# Nanobody variants against an Anaerococcus DUF1871 family protein

The target, a DUF1871 family protein from Anaerococcus: MKIDNIIKEWDPYSLFPFAPKDEYNAEINQIKSFIKKEKDIDNLAKYLESIFDVDFIYDENKKNFLEIAKELV

The starting nanobody: QLQLVESGGGLVQAGGSLRLSCTASGFYLYMGWFRQGPGKEREFVASILVISGITYYADSVKGRFTISRDNAKNTLYLQMNSLKSEDTAVYYCATRVILPLPGGGTTTEDYWGKGTRVTVSS

The predicted pose of the binder on its target:
Amino acid sequence: MKIDNIIKEWDPYSLFPFAPKDEYNAEINQIKSFIKKEKDIDNLAKYLESIFDVDFIYDENKKNFLEIAKELV
Amino acid sequence: QLQLVESGGGLVQAGGSLRLSCTASGFYLYMGWFRQGPGKEREFVASILVISGITYYADSVKGRFTISRDNAKNTLYLQMNSLKSEDTAVYYCATRVILPLPGGGTTTEDYWGKGTRVTVSS
Repeated sequence: MKIDNIIKEWDPYSLFPFAPKDEYNAEINQIKSFIKKEKDIDNLAKYLESIFDVDFIYDENKKNFLEIAKELV
Repeated sequence: QLQLVESGGGLVQAGGSLRLSCTASGFYLYMGWFRQGPGKEREFVASILVISGITYYADSVKGRFTISRDNAKNTLYLQMNSLKSEDTAVYYCATRVILPLPGGGTTTEDYWGKGTRVTVSS
């Protein structure tokens, strides 16, 4: 599963290239743990909304939690 | 149009110090320094998130370089100490701005300076 690549390419906080590539490691580990227990796409999308702060998602096109959840499963 | 003007580059001995400056008008989400050495791709050096003051550094410069900002002068600085030959590069100032979208919401856009050359002699 390429969870790391999907999250880094998505870059919801628009960090790159202004931050190190490991800035999402905590969220990536949370997602890996969640997906071990839960495969439902709608539940995963809600989980993504719970761990990423939408107030810091400055690119409106990156508020696509359902599309990202589909890629992760 | 945003203008980014770098200064402070030059020739310096290994172990020496330089201070780069970048003057920018406007409001920025991130400001940062990047560099491109001979035959290499452009790489991240240091950045600051303007709202919070949080700074980031590439591992290769941690403990030697310090990024700072003077808000009154709209000037970004890079203090480079303990310089090594590997630090030889063209250094670029860059910014990320938040822009409103037609129809609501926001997006981001990046702007780059023309660069200032730093040469570290052995």

The site consists mostly of two target loops, Y13 to P20 and Y58 to D59, along with the helical residues E23 and E60. Binder residues Y30, F34, F44, S47, A94 and R96 surround target F18, while binder L29, I98, T106 and T107 meet target Y58. Numbering is sequential along each chain and follows no antibody scheme.

All structures and binding outcomes here are computed, and none comes from an assay. Each mutant is built on and compared with the working design, the best sequence so far, beginning with the starting nanobody.

## In and around the pocket for target F18

Claim: the R96N mutant is predicted to bind better than the starting nanobody. Agree or disagree?

Result: Disagree; it is predicted to be about equal. R96 donates hydrogen bonds to the backbone of target S14 and F16 and rests against S14 and F18. The shorter asparagine keeps only the F18 contact. Elsewhere, binder L101 meets target E60, and binder T107 and T108 gain hydrogen bonds to target D59 and S14, respectively, which may offset the loss. R96 stays.

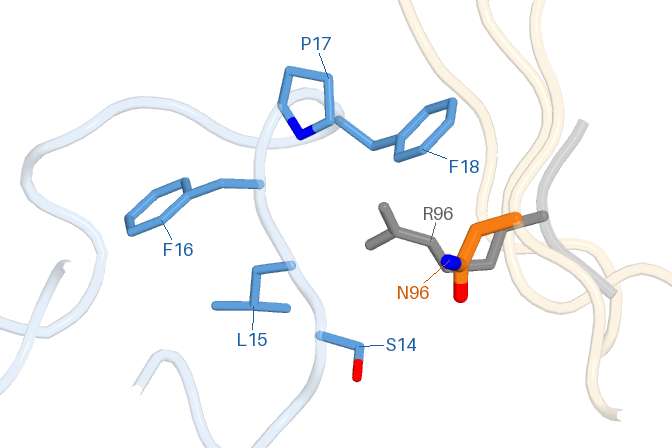
R96N beside target S14 to F18, with the old side chain in gray, the new one in orange and target residues in blue. Dashes in these pictures mark polar contacts in a single prediction; the description keeps to bonds found in a majority of the models.

For the M31G mutant, which way, if any, does predicted binding move?

Result: Neither way. Binder position 31 only grazes target F18, whether methionine or glycine, so the side chain seems to contribute little to the interface. The mutation is not kept.

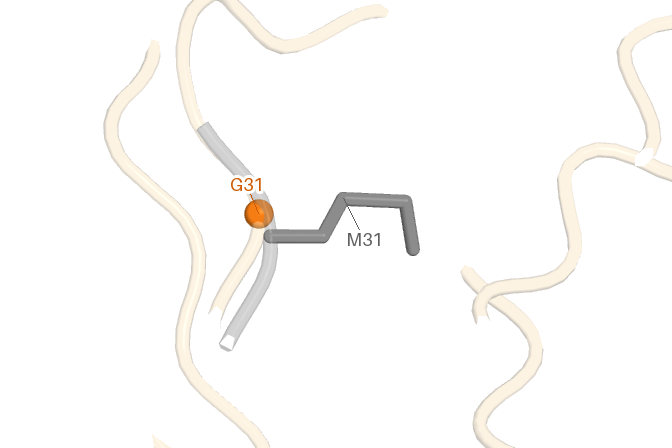
M31G, with no target residue near enough to be drawn.

What is the predicted binding outcome of S47I+Y56I+R96K?

Result: A reduction. In the working design, S47 hydrogen-bonds to the backbone of target F18, Y56 lies against target A19, P20 and E23, and R96 holds the loop backbone. The mutant cannot be placed reliably on the target, so its contacts are unknown, and no single mutation can be blamed. The set is dropped.

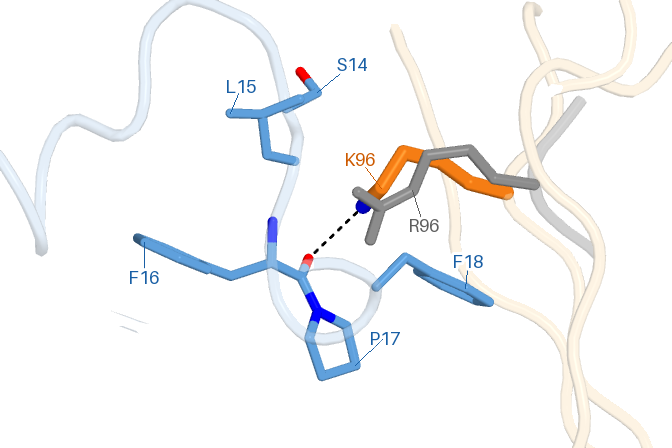
The R96K mutation of this set, beside target S14 to F18.

Claim: S47Y improves on the working design in predicted binding. Agree or disagree?

Result: Disagree; it is predicted to bind worse. The small serine fits against target F18 while bonding to its backbone. Tyrosine also has a hydroxyl, but carries it at the end of a bulky ring that probably has no room here. No dependable bound arrangement emerges, and S47 stays.

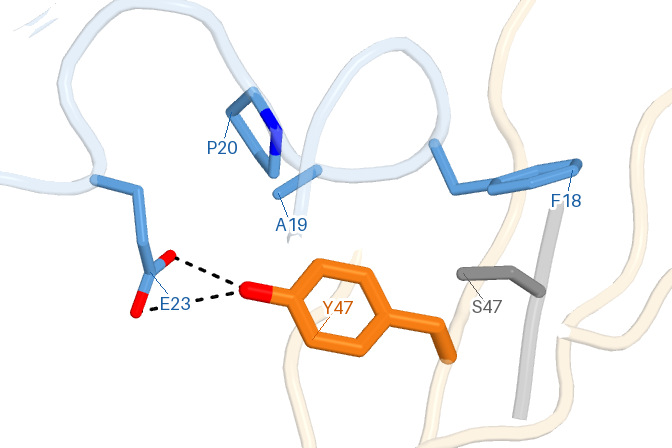
S47Y beside target F18, A19, P20 and E23.

## The binder's long loop and target S14

For the T108D mutant, what is the direction of any change in computed binding?

Result: Upward: predicted binding improves. T108 only brushes target S14 and Y58, and the aspartate makes no lasting contact, so the position's own contacts do not explain the gain.

The interface does shift elsewhere. Binder Y30 gains a hydrogen bond to the backbone of target Y13 and contact with S14, and binder F44 reaches target A19. Binder R96 stops packing against target S14, and binder T106 loses its backbone bond to target E60. The benefit may therefore be indirect. T108D joins the working design.

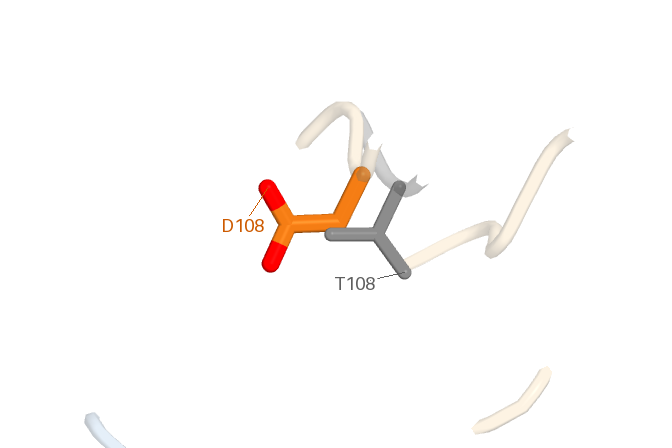
T108D, with the old binder overlaid on the new pose and no target residue close enough to show.

What does R96E do to predicted binding?

Result: It causes a large reduction. Arginine donates hydrogen bonds to the backbone of target S14 and F16 and leans on F18, whereas the glutamate mutant has no trustworthy pose. Losing those bonds is unlikely to be the whole cause, since neutral asparagine was tolerated in the starting design. More plausibly, a negative charge clashes with the loop's carbonyl oxygens. The mutation is discarded.

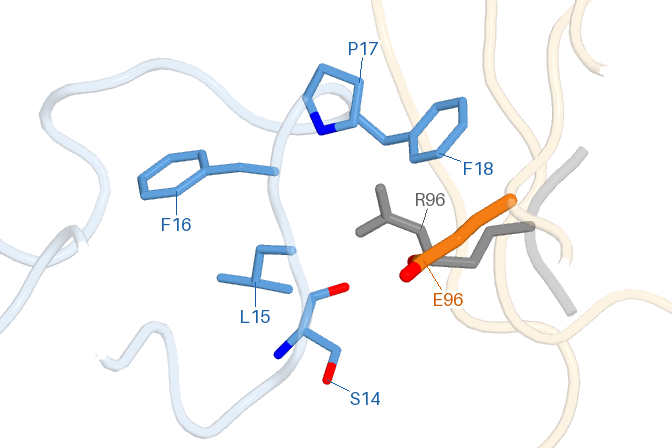
R96E next to the target loop from S14 to F18.

Claim: R96K alone gives a better predicted binder than the working design. Agree or disagree?

Result: Agree, it is predicted to bind better. Lysine keeps the bond to the backbone of target F16 and the contact with F18, and it packs against S14 instead of bonding to it. Binder D59 is no longer close to the like charge of target D22, although binder D108 now approaches target D59. Lysine's compact charged tip may fit this loop better than arginine's broad one. The working design now carries R96K+T108D.

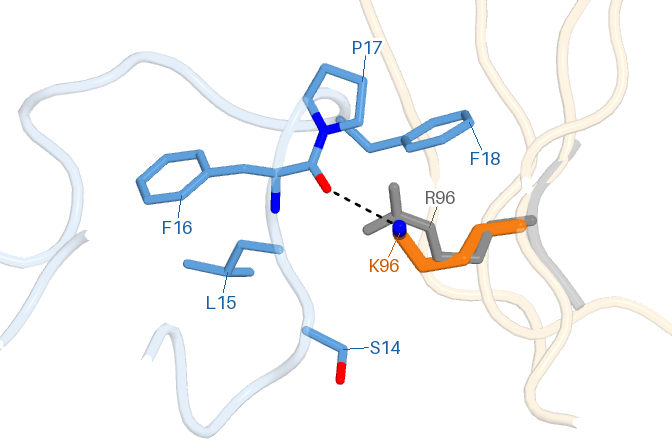
R96K with target S14, L15, F16, P17 and F18.

For I54T+K96S+D108T, which way, if any, does modelled binding go?

Result: Downward: predicted binding deteriorates. Binder position 54 has no stable target contact in either form. S96 still touches target F18 but gives up the F16 backbone bond and the S14 contact. T108 removes a negative charge near target D59 and both touches and hydrogen-bonds to target S14. Losing the lysine is a plausible cause, but this mutant does not isolate it. None of these mutations is kept.

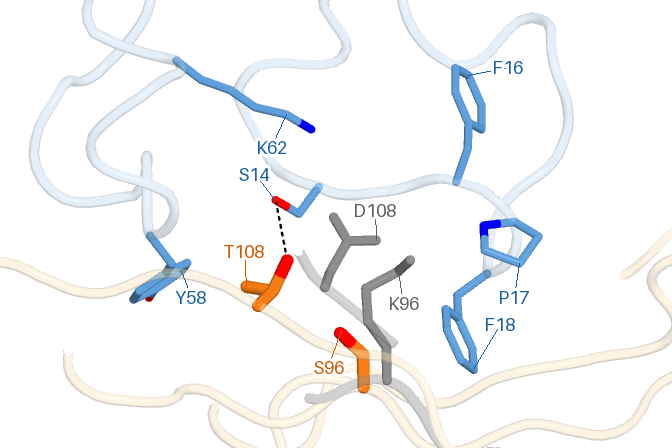
K96S and D108T among target S14, F16, P17, F18, Y58 and K62.

## Aromatic residues and the target's L15 to E23 stretch

What is the expected binding outcome of Y28L?

Result: No meaningful shift. Neither tyrosine nor leucine at binder position 28 holds a consistent contact with the target, which fits the unchanged prediction. The working design is left as it is.

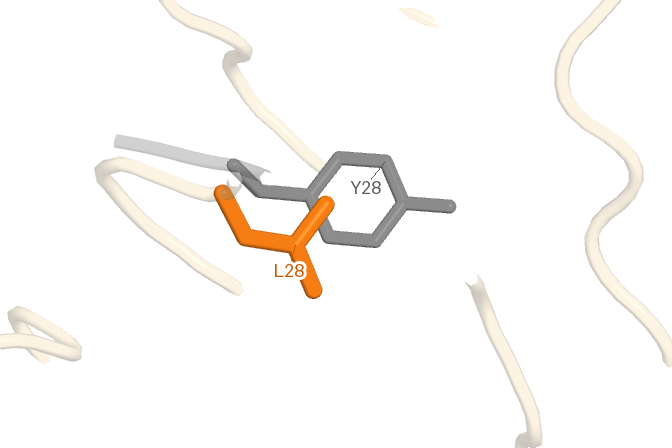
Y28L, with no target residue within drawing range.

Claim: Y28L+Y30F+V97A is expected to bind better than the working design. Agree or disagree?

Result: Agree, predicted binding is better. Binder positions 28 and 97 make no sustained target contact before or after. F30 keeps a ring against target L15 and F18 but loses tyrosine's bond to the Y13 backbone and its contact with S14. Binder F44 also loses contact with target A19 and P20.

These losses do not explain an improvement. Y28L was neutral alone, which suggests a role for Y30F, V97A or the combination, without distinguishing among them. All three are carried forward.

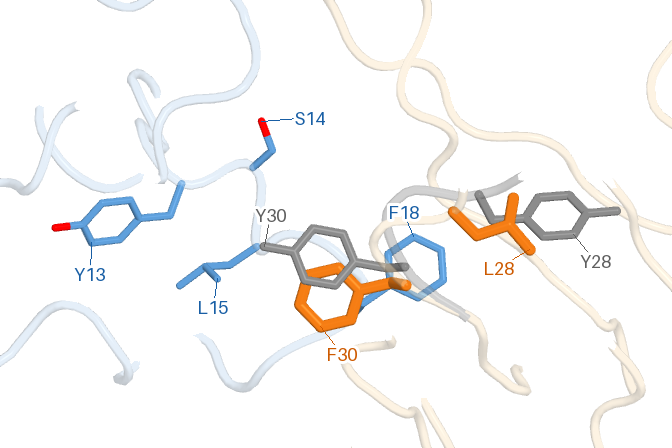
Y30F and Y28L with target Y13, S14, L15 and F18.

For the F30T mutant, in what direction, if any, does predicted binding change?

Result: Steeply downward. Phenylalanine spans target L15 and F18, while the smaller threonine reaches only F18. The backbone bond between binder T107 and target Y58 also disappears. Both tyrosine and phenylalanine cover L15, so this hydrophobic patch appears to call for a large ring. F30 stays.

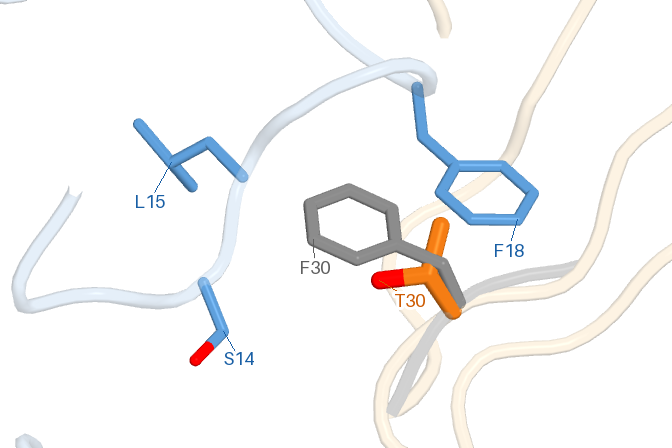
F30T beside target S14, L15 and F18.

What is the computed binding outcome of Y56E?

Result: A large reduction. The tyrosine ring lies across target A19, P20 and E23, and the glutamate mutant finds no convincing placement. The mutation probably removes a broad packing surface while also bringing a negative charge toward target E23. Y56 is retained.

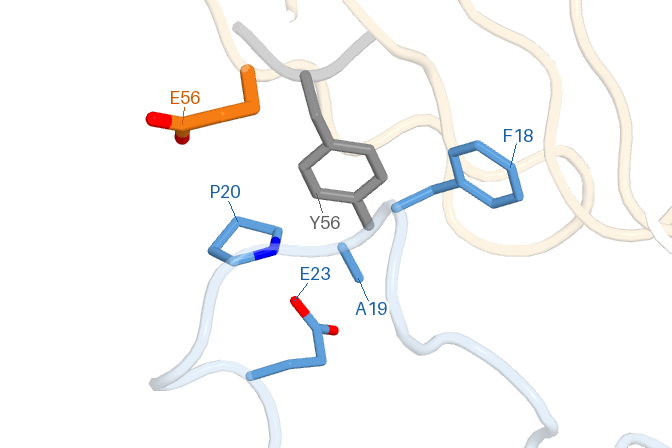
Y56E near target F18, A19, P20 and E23.

Claim: S47E+A94G is a better predicted binder than the working design. Agree or disagree?

Result: Disagree; it is predicted to bind far worse. S47 and A94 both line the pocket for target F18, with serine also bonding to its backbone. The mutant's binding geometry is uncertain. Glutamate may force bulk and charge into the pocket, and glycine may remove part of its wall, but their effects cannot be separated. Both are rejected.

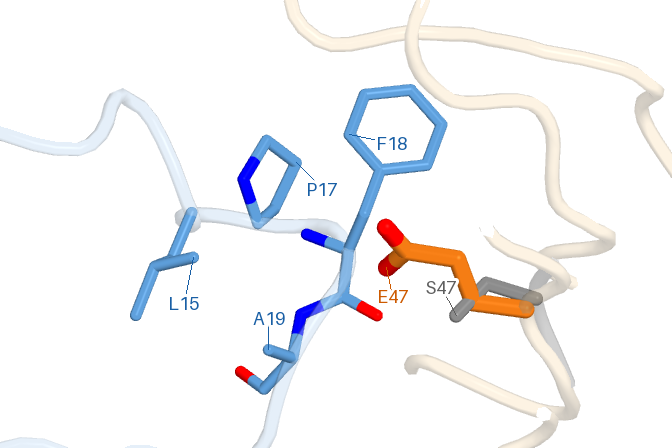
S47E, with the mutant overlaid on the earlier design's pose, beside target L15, P17, F18 and A19.

For Y56F, does predicted binding move up, down or neither?

Result: Neither. Phenylalanine covers target A19, P20 and E23 just as tyrosine does. Taken with Y56E, this suggests that the ring matters and the hydroxyl is dispensable. The working design keeps Y56.

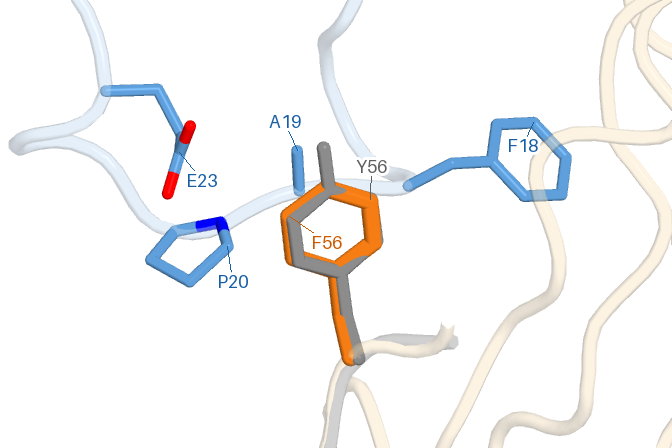
Y56F alongside target F18, A19, P20 and E23.

## The target's Y58 to E60 edge and the F18 pocket

What is the predicted binding outcome of T107R+D108T?

Result: An improvement. R107 preserves the backbone-to-backbone bond with target Y58 but loses threonine's hydrogen bond to target D59. In the working design, D108 bonds to target S14 yet sits near the like charge of target D59. T108 instead nestles against target S14, Y58 and D59, bonding to D59 through both backbone and side chain.

Relieving repulsion and adding positive charge near an acidic edge could both help, so neither mutation gets sole credit. Since T108D was favored earlier, the preference at 108 seems to depend on the surrounding sequence. Both mutations enter the working design.

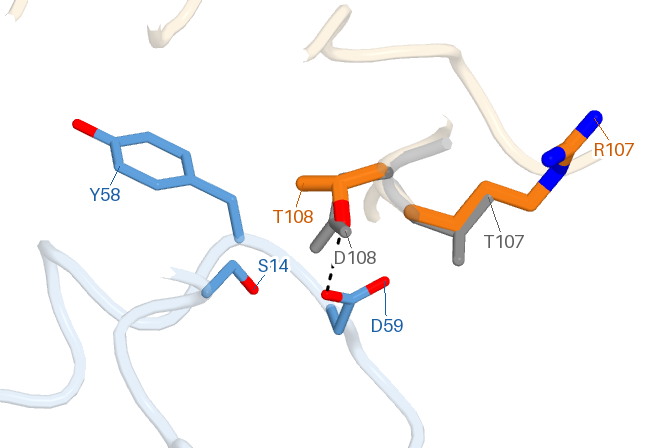
D108T and T107R with target S14, Y58 and D59.

Claim: the S47L mutant surpasses the working design in modelled binding. Agree or disagree?

Result: Disagree; predicted binding is far worse. Leucine's side chain cannot replace serine's hydrogen bond to the backbone of target F18, and no reliable complex is obtained. A hydrophobic residue might seem a natural neighbor for F18, but every larger replacement tried here, alone or with other mutations, has fared worse. That points to a tight space with a polar requirement. S47 stays.

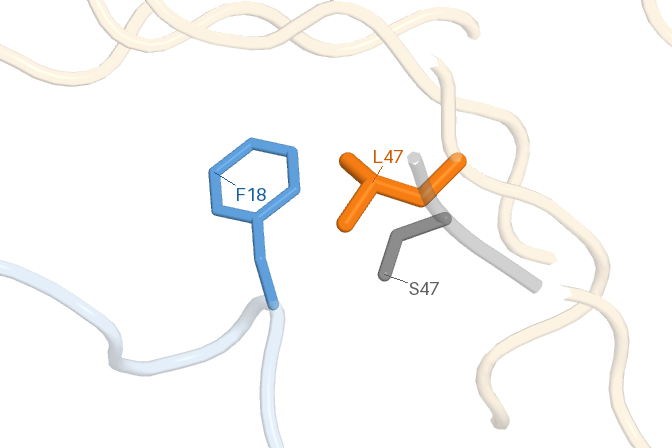
S47L next to target F18.

For R107K, what is the direction of any change in expected binding?

Result: There is no directional change. Lysine makes the same main-chain bond to target Y58 as arginine and preserves the positive charge, which may be why the two are interchangeable. R107 remains.

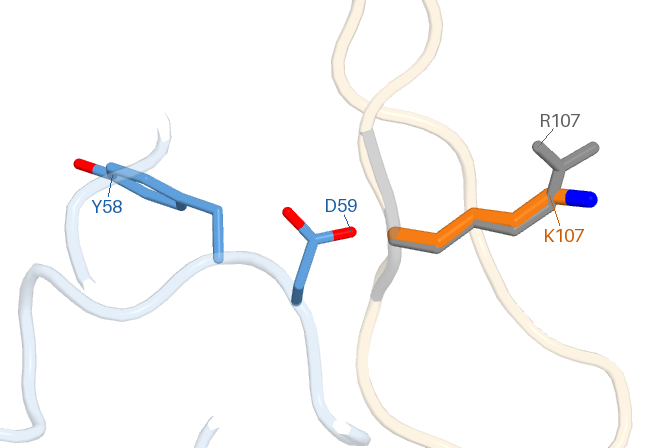
R107K beside target Y58 and D59.

What is the modelled binding outcome of G104A?

Result: No meaningful shift. Binder position 104 only skims target E60, with or without the added methyl group. Binder T108 gains a hydrogen bond to target S14, but an extra contact need not mean better predicted binding. G104 is kept.

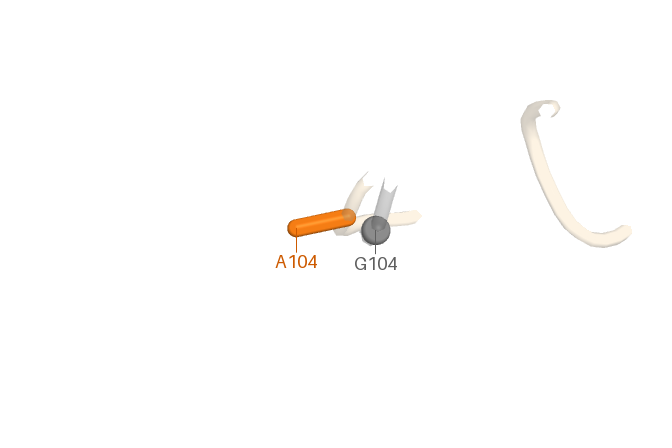
G104A, with no target residue close enough to appear.

## The whole interface

The best design overall carries Y28L+Y30F+R96K+V97A+T107R, with position 108 back at its original threonine. It is predicted to bind far better than the starting nanobody, and its interface is modelled with confidence.

Its sequence: QLQLVESGGGLVQAGGSLRLSCTASGFLLFMGWFRQGPGKEREFVASILVISGITYYADSVKGRFTISRDNAKNTLYLQMNSLKSEDTAVYYCATKAILPLPGGGTRTEDYWGKGTRVTVSS

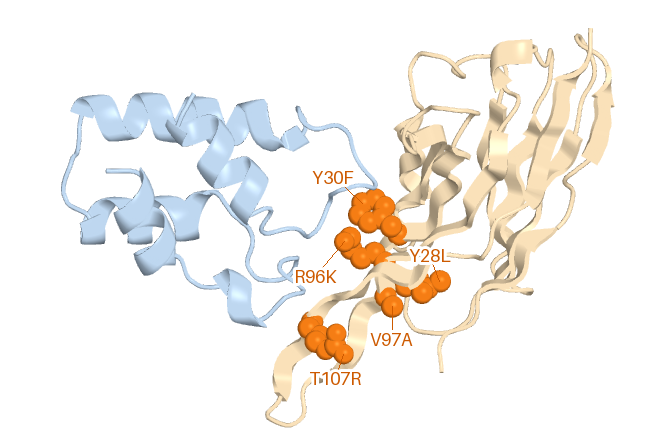
The final complex, with the target in pale blue, the binder in pale orange and side chains that differ from the start as orange spheres.

The predictions favor a binder that encloses target F18. Aromatic F30, F34 and F44 line that pocket together with the small A94, and the ring at 30 also covers target L15. Binder position 47 is best served by serine, small and able to bond to the F18 backbone. At 96, lysine is the preferred residue of those tried, reaching the backbone of target F16. Position 56 calls for an aromatic ring, tyrosine or phenylalanine, over target A19, P20 and E23.

At the other patch, the predictions favor binder L29 and I98 against target Y58, binder L101 against target E60, and backbone pairing through binder 106 and 107. Arginine or lysine at 107, together with threonine at 108 bonding to target D59, suits this acidic edge, although the choice at 108 depends on context. Binder positions 28, 31 and 104 tolerate the changes tried. The choices to avoid are larger side chains at 47, a small residue in place of the ring at 30, and negative charge at 56 or 96.